Engineer: A tryptophan lies on a strand of our target, near a helix bearing an aspartate and an arginine. The target is a DUF3127 domain-containing protein from unclassified Prevotella, and the binder is an antibody Fv modelled against that patch.

The target sequence: MDNLKVKKIMPLQTGVSERGEWKSREVILEEIDERIQYPNQYLVRFTADRVNLVDSIKEGDTVSCHWSSRVREYRTKDGREMAAQELNGWGVKKENV

The starting design: VH: EVQLQQSGPELVKPGASVKMSCKASGYDFIKSFMHWVKQKPGQGLEWIGYILPGPDDTKYNEKFKGKATLTSDKSSSTAYMELSSLTSEDSAVYYCARESYLDYWGQGTLVTVSA VL: DIVMTQSPATLSVTPGDRVSLSCRASQSIRSDLHWYRQKSHESPRLLIKYASILESGIPSRFSGSGSGSDFTLSINSVEPEDVGVYYCQNTFTSTLTFGSGTKLEIK

In silico complex, binder last:
Amino acid sequence: MDNLKVKKIMPLQTGVSERGEWKSREVILEEIDERIQYPNQYLVRFTADRVNLVDSIKEGDTVSCHWSSRVREYRTKDGREMAAQELNGWGVKKENV
Amino acid sequence: EVQLQQSGPELVKPGASVKMSCKASGYDFIKSFMHWVKQKPGQGLEWIGYILPGPDDTKYNEKFKGKATLTSDKSSSTAYMELSSLTSEDSAVYYCARESYLDYWGQGTLVTVSA
Amino acid sequence: DIVMTQSPATLSVTPGDRVSLSCRASQSIRSDLHWYRQKSHESPRLLIKYASILESGIPSRFSGSGSGSDFTLSINSVEPEDVGVYYCQNTFTSTLTFGSGTKLEIK
């Protein structure tokens, strides 16, 4: 998706799991359309070596961003079935304007 | 099964250019980094750069800026590297490899620069 | 750039020995460190990714440890087929760097 404004770059998150150390970074992107009062927003998560792509962008930039859209299903402690939309970023690049 | 098939050996003159290929199969070429690595005879490994074919996003080792040019053809799942202004220092085997942890490697392309 | 320092440069061993290869980064790279073996006249092969995760198809005698700036590749019981050059490589930044390699030889 092209023509997205970088609204916020979230802090680097790190941790340790049974599979070793992990890292991720989330970016809030917003569609640029002056005709729309509430432009669509996207929370895109970059993990592992994809995190380094975020170093090339900053808040306020116009970017193109590429993600895979996945749904994660899970069950809460009280047994409710839930689903979460996940946008897994695999490319992001500052646009030339 | 992931495969990276590189083009054959090149014998070239100083000052010329050479363009080599790395044809990928068995995975999502568009979404994966393709890295290029140089190895001079009897020497270690040196990272040249990568291309992310989907957005045509490239990054170069500073030592190879102006020397190497990375491109790709999405329709044929083929990555390319062009080396310009060749000297004897460019004589090496050049590898393509997938992802940043380089889990699959091509067989290498031997470039020999000879007067 | 992050400099990766491998030691020793050459290691001569007897089959059955337990060996350890060292890789040190010039700054913390967390666990963004990978190990490769290159046999003579072959392409490198990934052994261990992210410091400690054994790649599929690699024998269990290989293991990796460390985080931050000091990393170790261990071979529990060396076999003759393990002869080759071992490289470490960092992915902590977008500029990837390799160590100079450790040559493993059988006496």
């Amino acid at each position: 998706m092209d023509n997205l404004k970088v609204k916020k770059i979230m802090p680097l998150q790190t941790g340790v799991s049974e599979r070793g150390e992990w890292k991720s970074r989330e970016v809030i992107l917003e569609e640029i359309d002056e005709r729309i009062q509430y432009p669509n927003q996207y929370l895109v998560r970059f993990t592992a070596d994809r995190v380094n792509l975020v170093d090339s962008i900053k808040e306020g930039d116009t970017v193109s961003c590429h993600w895979s859209s996945r749904v994660r299903e899970y069950r809460t402690k009280d047994g409710r079935e839930m689903a979460a939309q996940e946008l897994n970023g695999w490319g992001v690049k500052k646009e030339n304007v | 099964e992931v495969q990276l098939q590189q083009s054959g050996p090149e014998l070239v003159k100083p000052g010329a250019s050479v363009k080599m290929s790395c044809k990928a199969s068995g995975y999502d070429f568009i979404k994966s980094f393709m890295h290029w690595v140089k190895q001079k005879p009897g020497q270690g490994l040196e990272w040249i750069g990568y291309i992310l074919p989907g957005p045509d996003d490239t990054k170069y080792n500073e030592k190879f800026k102006g020397k190497a040019t990375l491109t790709s053809d999405k329709s044929s799942s083929t990555a390319y590297m062009e080396l310009s202004s060749l000297t004897s220092e460019d004589s090496a085997v050049y590898y393509c490899a997938r992802e940043s942890y380089l889990d699959y490697w091509g067989q290498g392309t031997l470039v020999t620069v000879s007067a | 750039d992050i400099v990766m320092t491998q030691s020793p440069a050459t290691l001569s061993v007897t089959p059955g020995d337990r060996v350890s290869l060292s890789c040190r980064a010039s700054q913390s790279i967390r666990s963004d460190l990978h190990w490769y073996r290159q046999k003579s006249h072959e392409s490198p092969r990934l052994l261990i990714k992210y410091a400690s995760i054994l790649e599929s198809g690699i024998p269990s005698r290989f293991s990796g440890s460390g985080s931050g700036s000091d990393f170790t590749l261990s071979i529990n019981s060396v076999e003759p087929e393990d002869v080759g050059v071992y490289y470490c490589q960092n992915t902590f930044t977008s500029t990837l760097t390799f160590g100079s390699g450790t040559k493993l030889e059988i006496k």

Analyst: Every structure and effect here is computed rather than measured, with effects reflecting how a prediction model rates the interface. H: and L: mark the binder's heavy and light chains, and target residues have no prefix. Numbering is sequential along each chain, not by an antibody scheme.

Engineer: The first step is L:Phe92→Tyr, in CDR-L3. What does the added hydroxyl do?

Analyst: Predicted binding is about the same, so the starting sequence remains the working design. Phenylalanine only grazes Lys23 and Asn52, and tyrosine does likewise. The hydroxyl appears to find no partner.

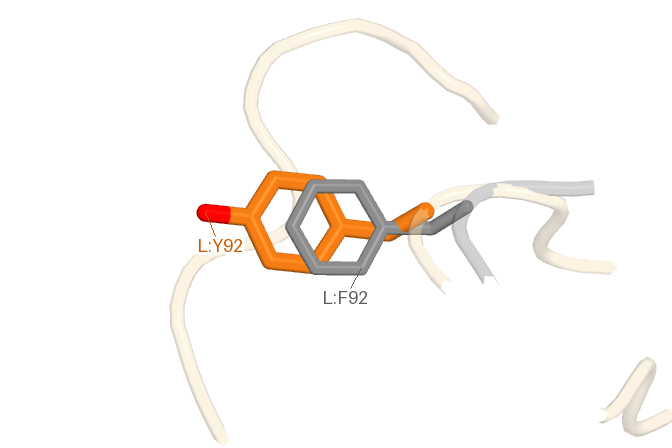
L:Phe92→Tyr, with the old side chain gray and the new one orange; target residues, blue in the close-ups, are too distant to be drawn here. Dashes in these pictures mark polar contacts in a single prediction; the text follows the consensus of the predictions, so the two can differ.

Engineer: What about H:Phe33→Met, in CDR-H1?

Analyst: That mutation is predicted to impair binding, and it is dropped. The phenylalanine rests against Asp49, Arg50 and Leu53 on the target's helix. The methionine variant cannot be placed reliably, so its contacts are unknown. A broad, rigid ring plausibly covers this surface better than a thin, flexible chain, although both are hydrophobic.

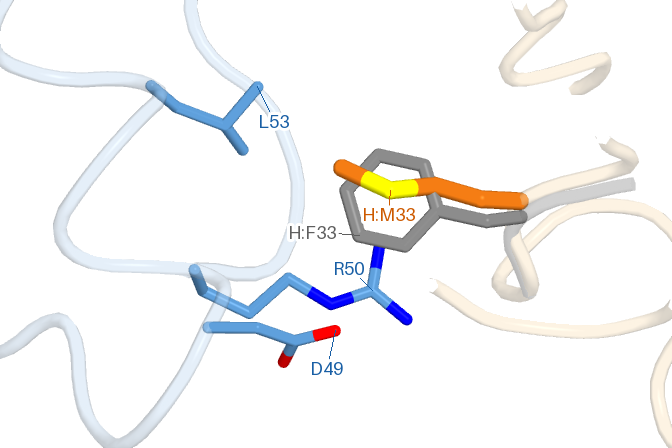
H:Phe33→Met, with target residues Asp49, Arg50 and Leu53.

Engineer: How does H:Glu99→Ser, in CDR-H3, fare?

Analyst: It is expected to be a far weaker binder, so glutamate stays. H:Glu99 forms a salt bridge with Arg50, while also lying near the like charge of Asp49. With serine there is no trustworthy model of the complex. I infer that pairing with the arginine is worth much more than relief from the neighbouring acid.

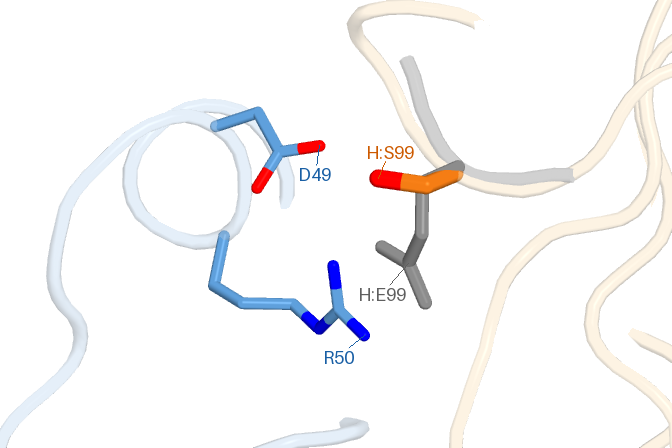
H:Glu99→Ser laid onto the earlier design's pose, with target residues Asp49 and Arg50.

Engineer: And H:Asp57→Leu, in CDR-H2?

Analyst: This is predicted to improve binding, and it enters the working design. The aspartate only skims Leu53 and Val92. Leucine settles against Lys93, and H:Pro55 gains a backbone hydrogen bond to that same lysine. Lysine has a long hydrocarbon stem beneath its charge, which can suit a nonpolar partner, and that packing may help seat the loop along the target's strand.

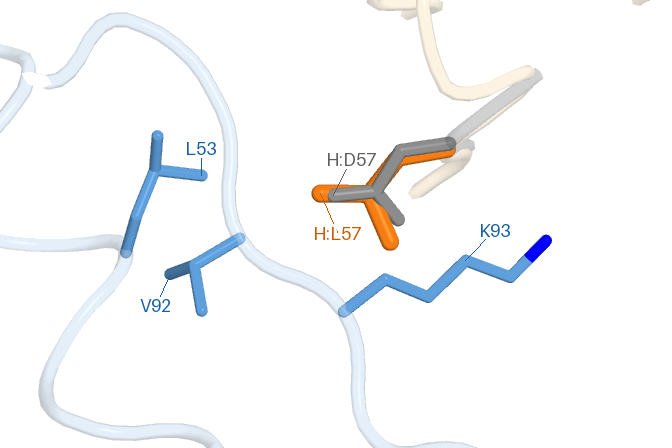
H:Asp57→Leu, with target residues Leu53, Val92 and Lys93.

Engineer: The next step pairs mutations in CDR-H2 and CDR-L3: H:Pro55→Ala/L:Ser94→Gly. What happens?

Analyst: The variant is expected to be a stronger binder, and both mutations are carried forward. Alanine keeps the backbone hydrogen bond to Lys93 but gives up proline's packing against His66. Glycine, like the serine before it, hardly reaches Asn52.

Elsewhere, the contacts around Asp49 are reshuffled. L:Tyr50 gains a hydrogen bond to it while H:Ser100 loses one, and the acid lying close to it is now L:Asp32 instead of H:Glu99. H:Ile30 also comes away from Trp90. This mix of gains and losses does not clearly explain the result, and neither mutation can be credited alone.

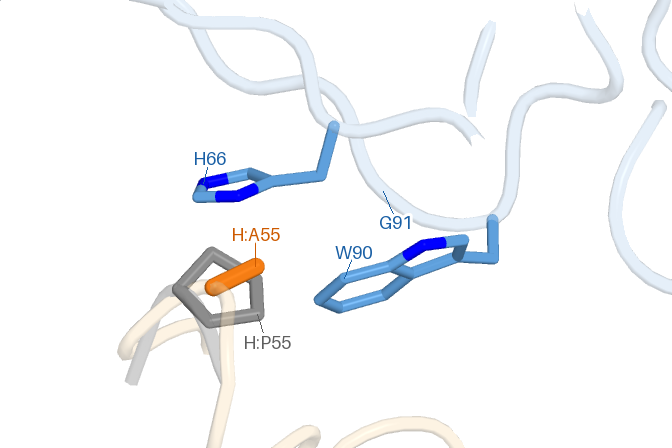
H:Pro55→Ala, with target residues His66, Trp90 and Gly91.

Engineer: Back in CDR-H3, what does H:Glu99→Thr give?

Analyst: It is predicted to impair binding severely and is discarded. The glutamate still pairs with Arg50 in the working design, whereas the threonine variant has no dependable placement. Serine and threonine are both short and neutral, which suggests that polarity alone cannot replace glutamate's charge and reach.

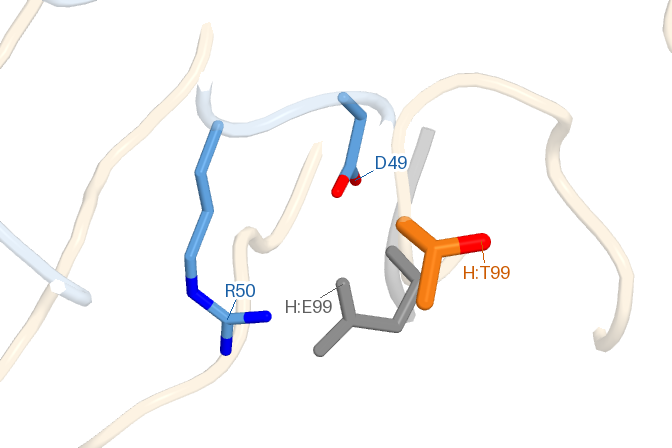
H:Glu99→Thr, with target residues Asp49 and Arg50.

Engineer: What comes of H:Leu52→Ile, in CDR-H2?

Analyst: A stronger binder is expected, and this becomes the working design. Leucine makes only glancing contact with Arg50, Leu53, Trp90 and Gly91. Isoleucine fits against Leu53 and Trp90, and H:Ala55 now meets His66. The two isomers have the same size and similar hydrophobicity, so shape is the likely reason: branching nearer the backbone seems to suit the nonpolar patch between helix and strand.

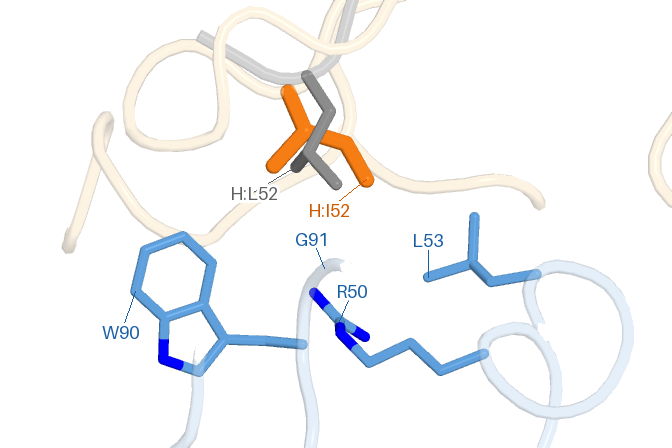
H:Leu52→Ile, with target residues Arg50, Leu53, Trp90 and Gly91.

Engineer: Over in CDR-L1, how about L:Ser31→Asn?

Analyst: Binding is predicted to be essentially unchanged, and serine is retained. Serine lies against Glu21 and hydrogen-bonds to it through both backbone and side chain. Asparagine also lies against Glu21 but bonds to the glutamate's backbone, while a backbone hydrogen bond that L:Phe92 makes to Asn52 in the working design is lost. Either small polar residue seems able to serve here.

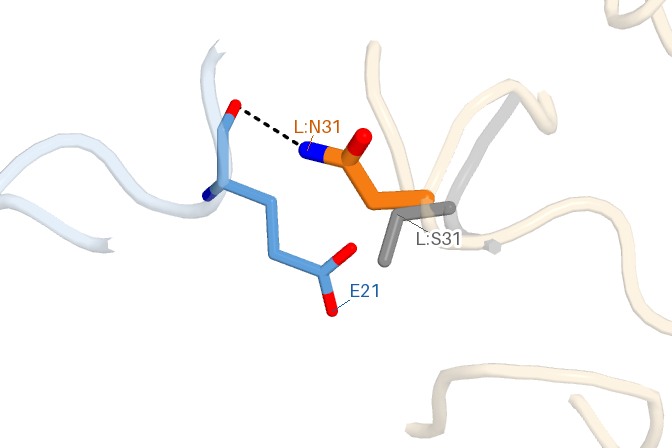
L:Ser31→Asn, with target residue Glu21.

Engineer: L:Phe92→Tyr comes up again, now on the current working design. What is the result?

Analyst: Once more, no real change in binding is predicted, so phenylalanine stays. Its backbone hydrogen bond to Asn52 is absent with tyrosine, which just brushes Lys23 and Asn52. That bond also disappears without evident cost in the previous step, so it probably contributes little.

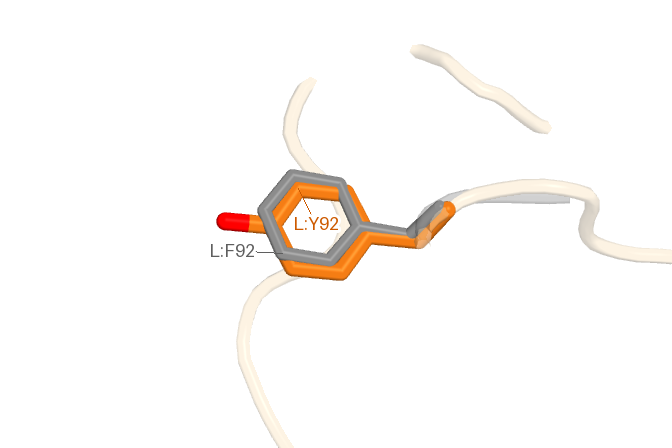
L:Phe92→Tyr, with no target residue near enough to be drawn.

Engineer: In the same loop, what does L:Gly94→Leu do?

Analyst: It is predicted to impair binding, and glycine is kept. Glycine scarcely meets Asn52, whereas leucine presses against both Asn52 and Leu53. H:Ser100 gains a backbone hydrogen bond to Asp49, and H:Glu99 replaces L:Asp32 as the acid close to that aspartate. The added contacts do not account for the decline. Perhaps the bulk shifts how the helix sits between the chains, or the loop benefits from glycine's backbone freedom.

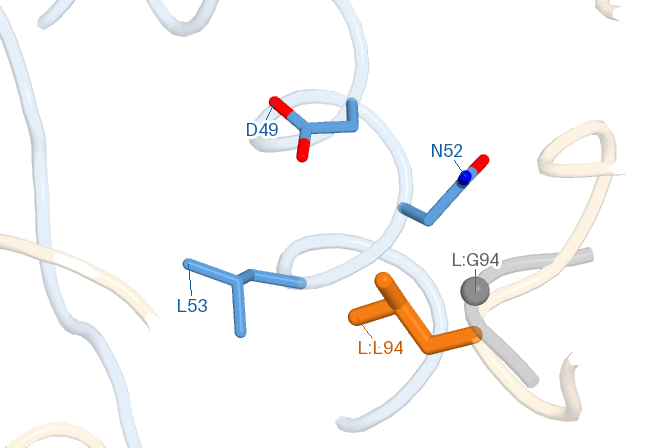
L:Gly94→Leu, with target residues Asp49, Asn52 and Leu53.

Engineer: And H:Lys31→Val, in CDR-H1?

Analyst: That variant is expected to be a weaker binder and is set aside. Valine preserves the backbone hydrogen bond to Arg50 and the packing against Trp90, but loses lysine's hydrogen bond to Ser68. Lysine probably suits this spot because its stem can lie along the tryptophan while its amine reaches a polar partner. Valine offers only the nonpolar part.

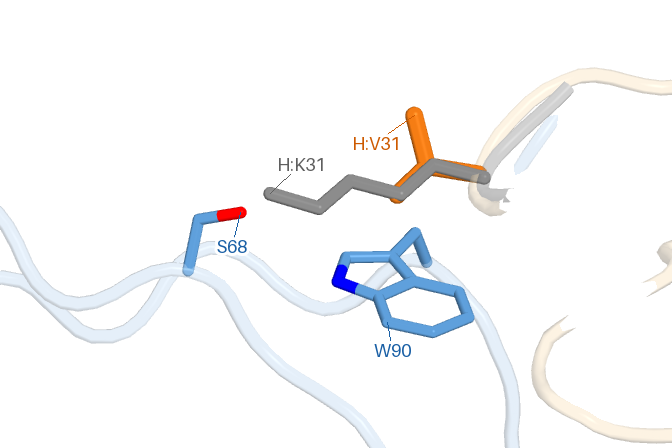
H:Lys31→Val, with target residues Ser68 and Trp90.

Engineer: How does L:Tyr50→Pro, in CDR-L2, turn out?

Analyst: The mutation is predicted to impair binding, so tyrosine remains. Tyrosine hydrogen-bonds to Asp49, while proline has no lasting contact with the target. H:Ser100 picks up hydrogen bonds to Asp49, H:Glu99 rather than L:Asp32 sits near that acid, and L:Phe92 loses its bond to Asn52. The new bonds apparently do not compensate for the tyrosine, and proline's constrained backbone may also distort the loop.

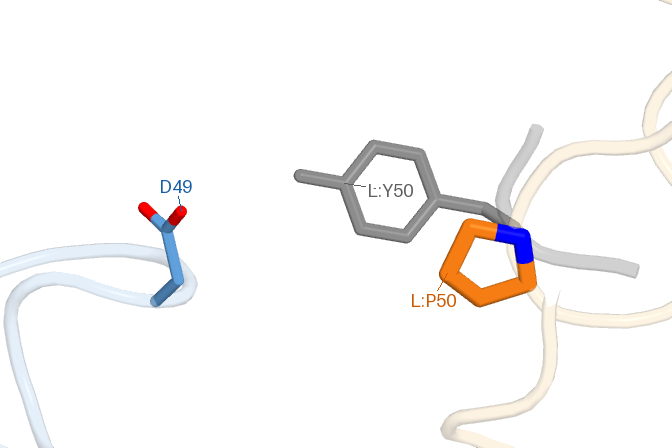
L:Tyr50→Pro, with target residue Asp49.

Engineer: What about L:Asp32→Gly, in CDR-L1?

Analyst: A weaker binder is expected, and the working design keeps its aspartate. L:Asp32 forms a salt bridge with Lys23 despite lying near Asp49. Glycine removes both the attraction and the repulsion, and makes no consistent contact of its own. As at H:Glu99, the salt bridge seems to outweigh the nearby like charge.

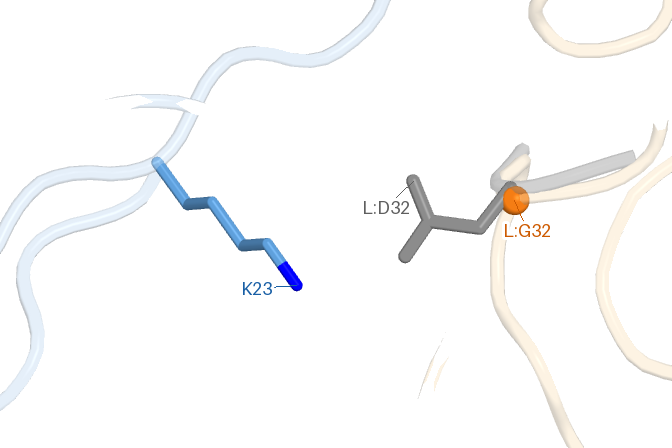
L:Asp32→Gly, with target residue Lys23.

Engineer: This step has two mutations in CDR-H2, H:Ile52→Asp/H:Ala55→Phe. What is their effect?

Analyst: Together they are predicted to impair binding greatly, and neither is adopted. In the working design, isoleucine sits against Leu53 and Trp90, while alanine touches His66 and bonds through its backbone to Lys93. The variant's placement is too uncertain to give contacts. Aspartate would put a charge on a nonpolar patch, and phenylalanine could crowd the strand, but their effects cannot be separated.

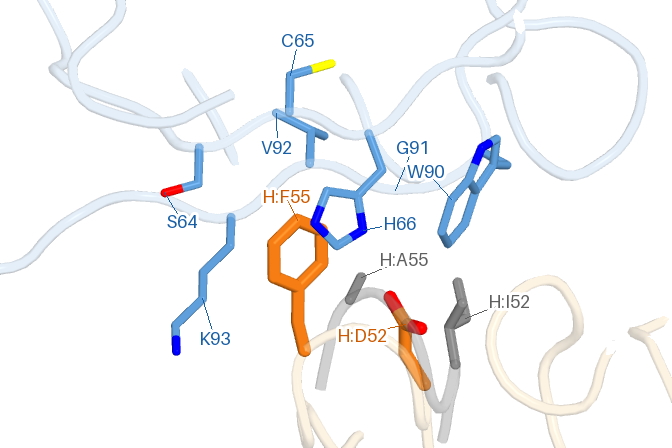
H:Ile52→Asp/H:Ala55→Phe, with target residues including His66, Trp90 and Lys93.

Engineer: What does L:Thr91→Arg do in CDR-L3?

Analyst: It is expected to give a weaker binder, so threonine stays. In the working design, threonine has only marginal contact with Asp49 and Asn52. Arginine lies against Asp49 and forms a salt bridge with it, and H:Ser100 gains a hydrogen bond there too. However, H:Glu99 loses its salt bridge with Arg50, and L:Tyr50 its hydrogen bond to Asp49. The new charge pair appears to displace more valuable interactions.

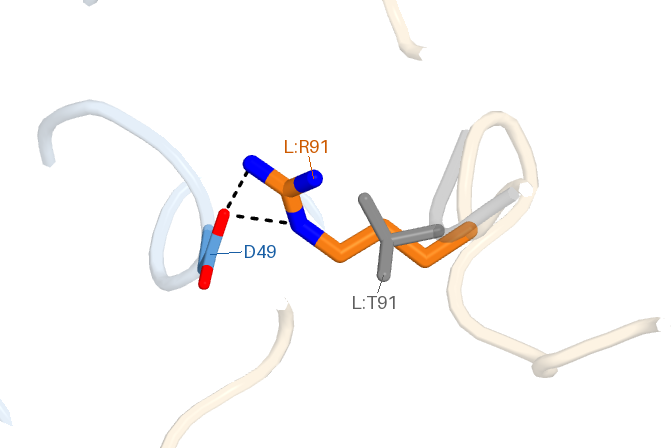
L:Thr91→Arg, with target residue Asp49.

Engineer: Which design comes out best overall?

Analyst: The one carrying H:Leu52→Ile/H:Pro55→Ala/H:Asp57→Leu/L:Ser94→Gly. It is expected to be a far stronger binder than the start, and its interface is modelled with confidence.

Its sequence: VH: EVQLQQSGPELVKPGASVKMSCKASGYDFIKSFMHWVKQKPGQGLEWIGYIIPGADLTKYNEKFKGKATLTSDKSSSTAYMELSSLTSEDSAVYYCARESYLDYWGQGTLVTVSA VL: DIVMTQSPATLSVTPGDRVSLSCRASQSIRSDLHWYRQKSHESPRLLIKYASILESGIPSRFSGSGSGSDFTLSINSVEPEDVGVYYCQNTFTGTLTFGSGTKLEIK

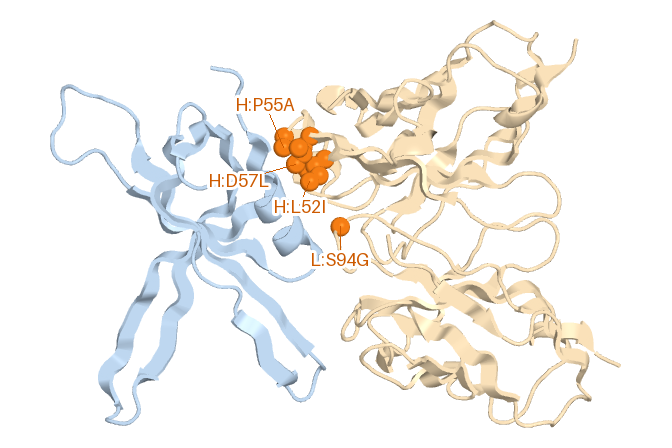
The whole final complex, with the target pale blue, the binder pale orange and the side chains that differ from the start as orange spheres.

Engineer: So what does this target want from a binder?

Analyst: At the helix, the predictions favor glutamate at H:99 to pair with Arg50, an aromatic ring at H:33 over Arg50 and Leu53, and tyrosine at L:50 to hydrogen-bond with Asp49. Around Trp90, they favor isoleucine's branched shape at H:52 and a long, polar-tipped lysine at H:31 that also reaches Ser68. Beside Lys93, they prefer nonpolar leucine to aspartate at H:57, with the CDR-H2 backbone supplying hydrogen bonds. In CDR-L1, they favor an acid at L:32 for Lys23 and accept serine or asparagine at L:31 for Glu21. Small residues at H:55 and L:94 are favored as a pair, while L:92 takes phenylalanine or tyrosine about equally.

The predictions argue against short neutral residues in place of the salt-bridging acids, proline at L:50, bulk at L:94, and a charge at H:52 combined with a large ring at H:55. They also disfavor arginine at L:91, where a new salt bridge to Asp49 comes at the expense of the one to Arg50.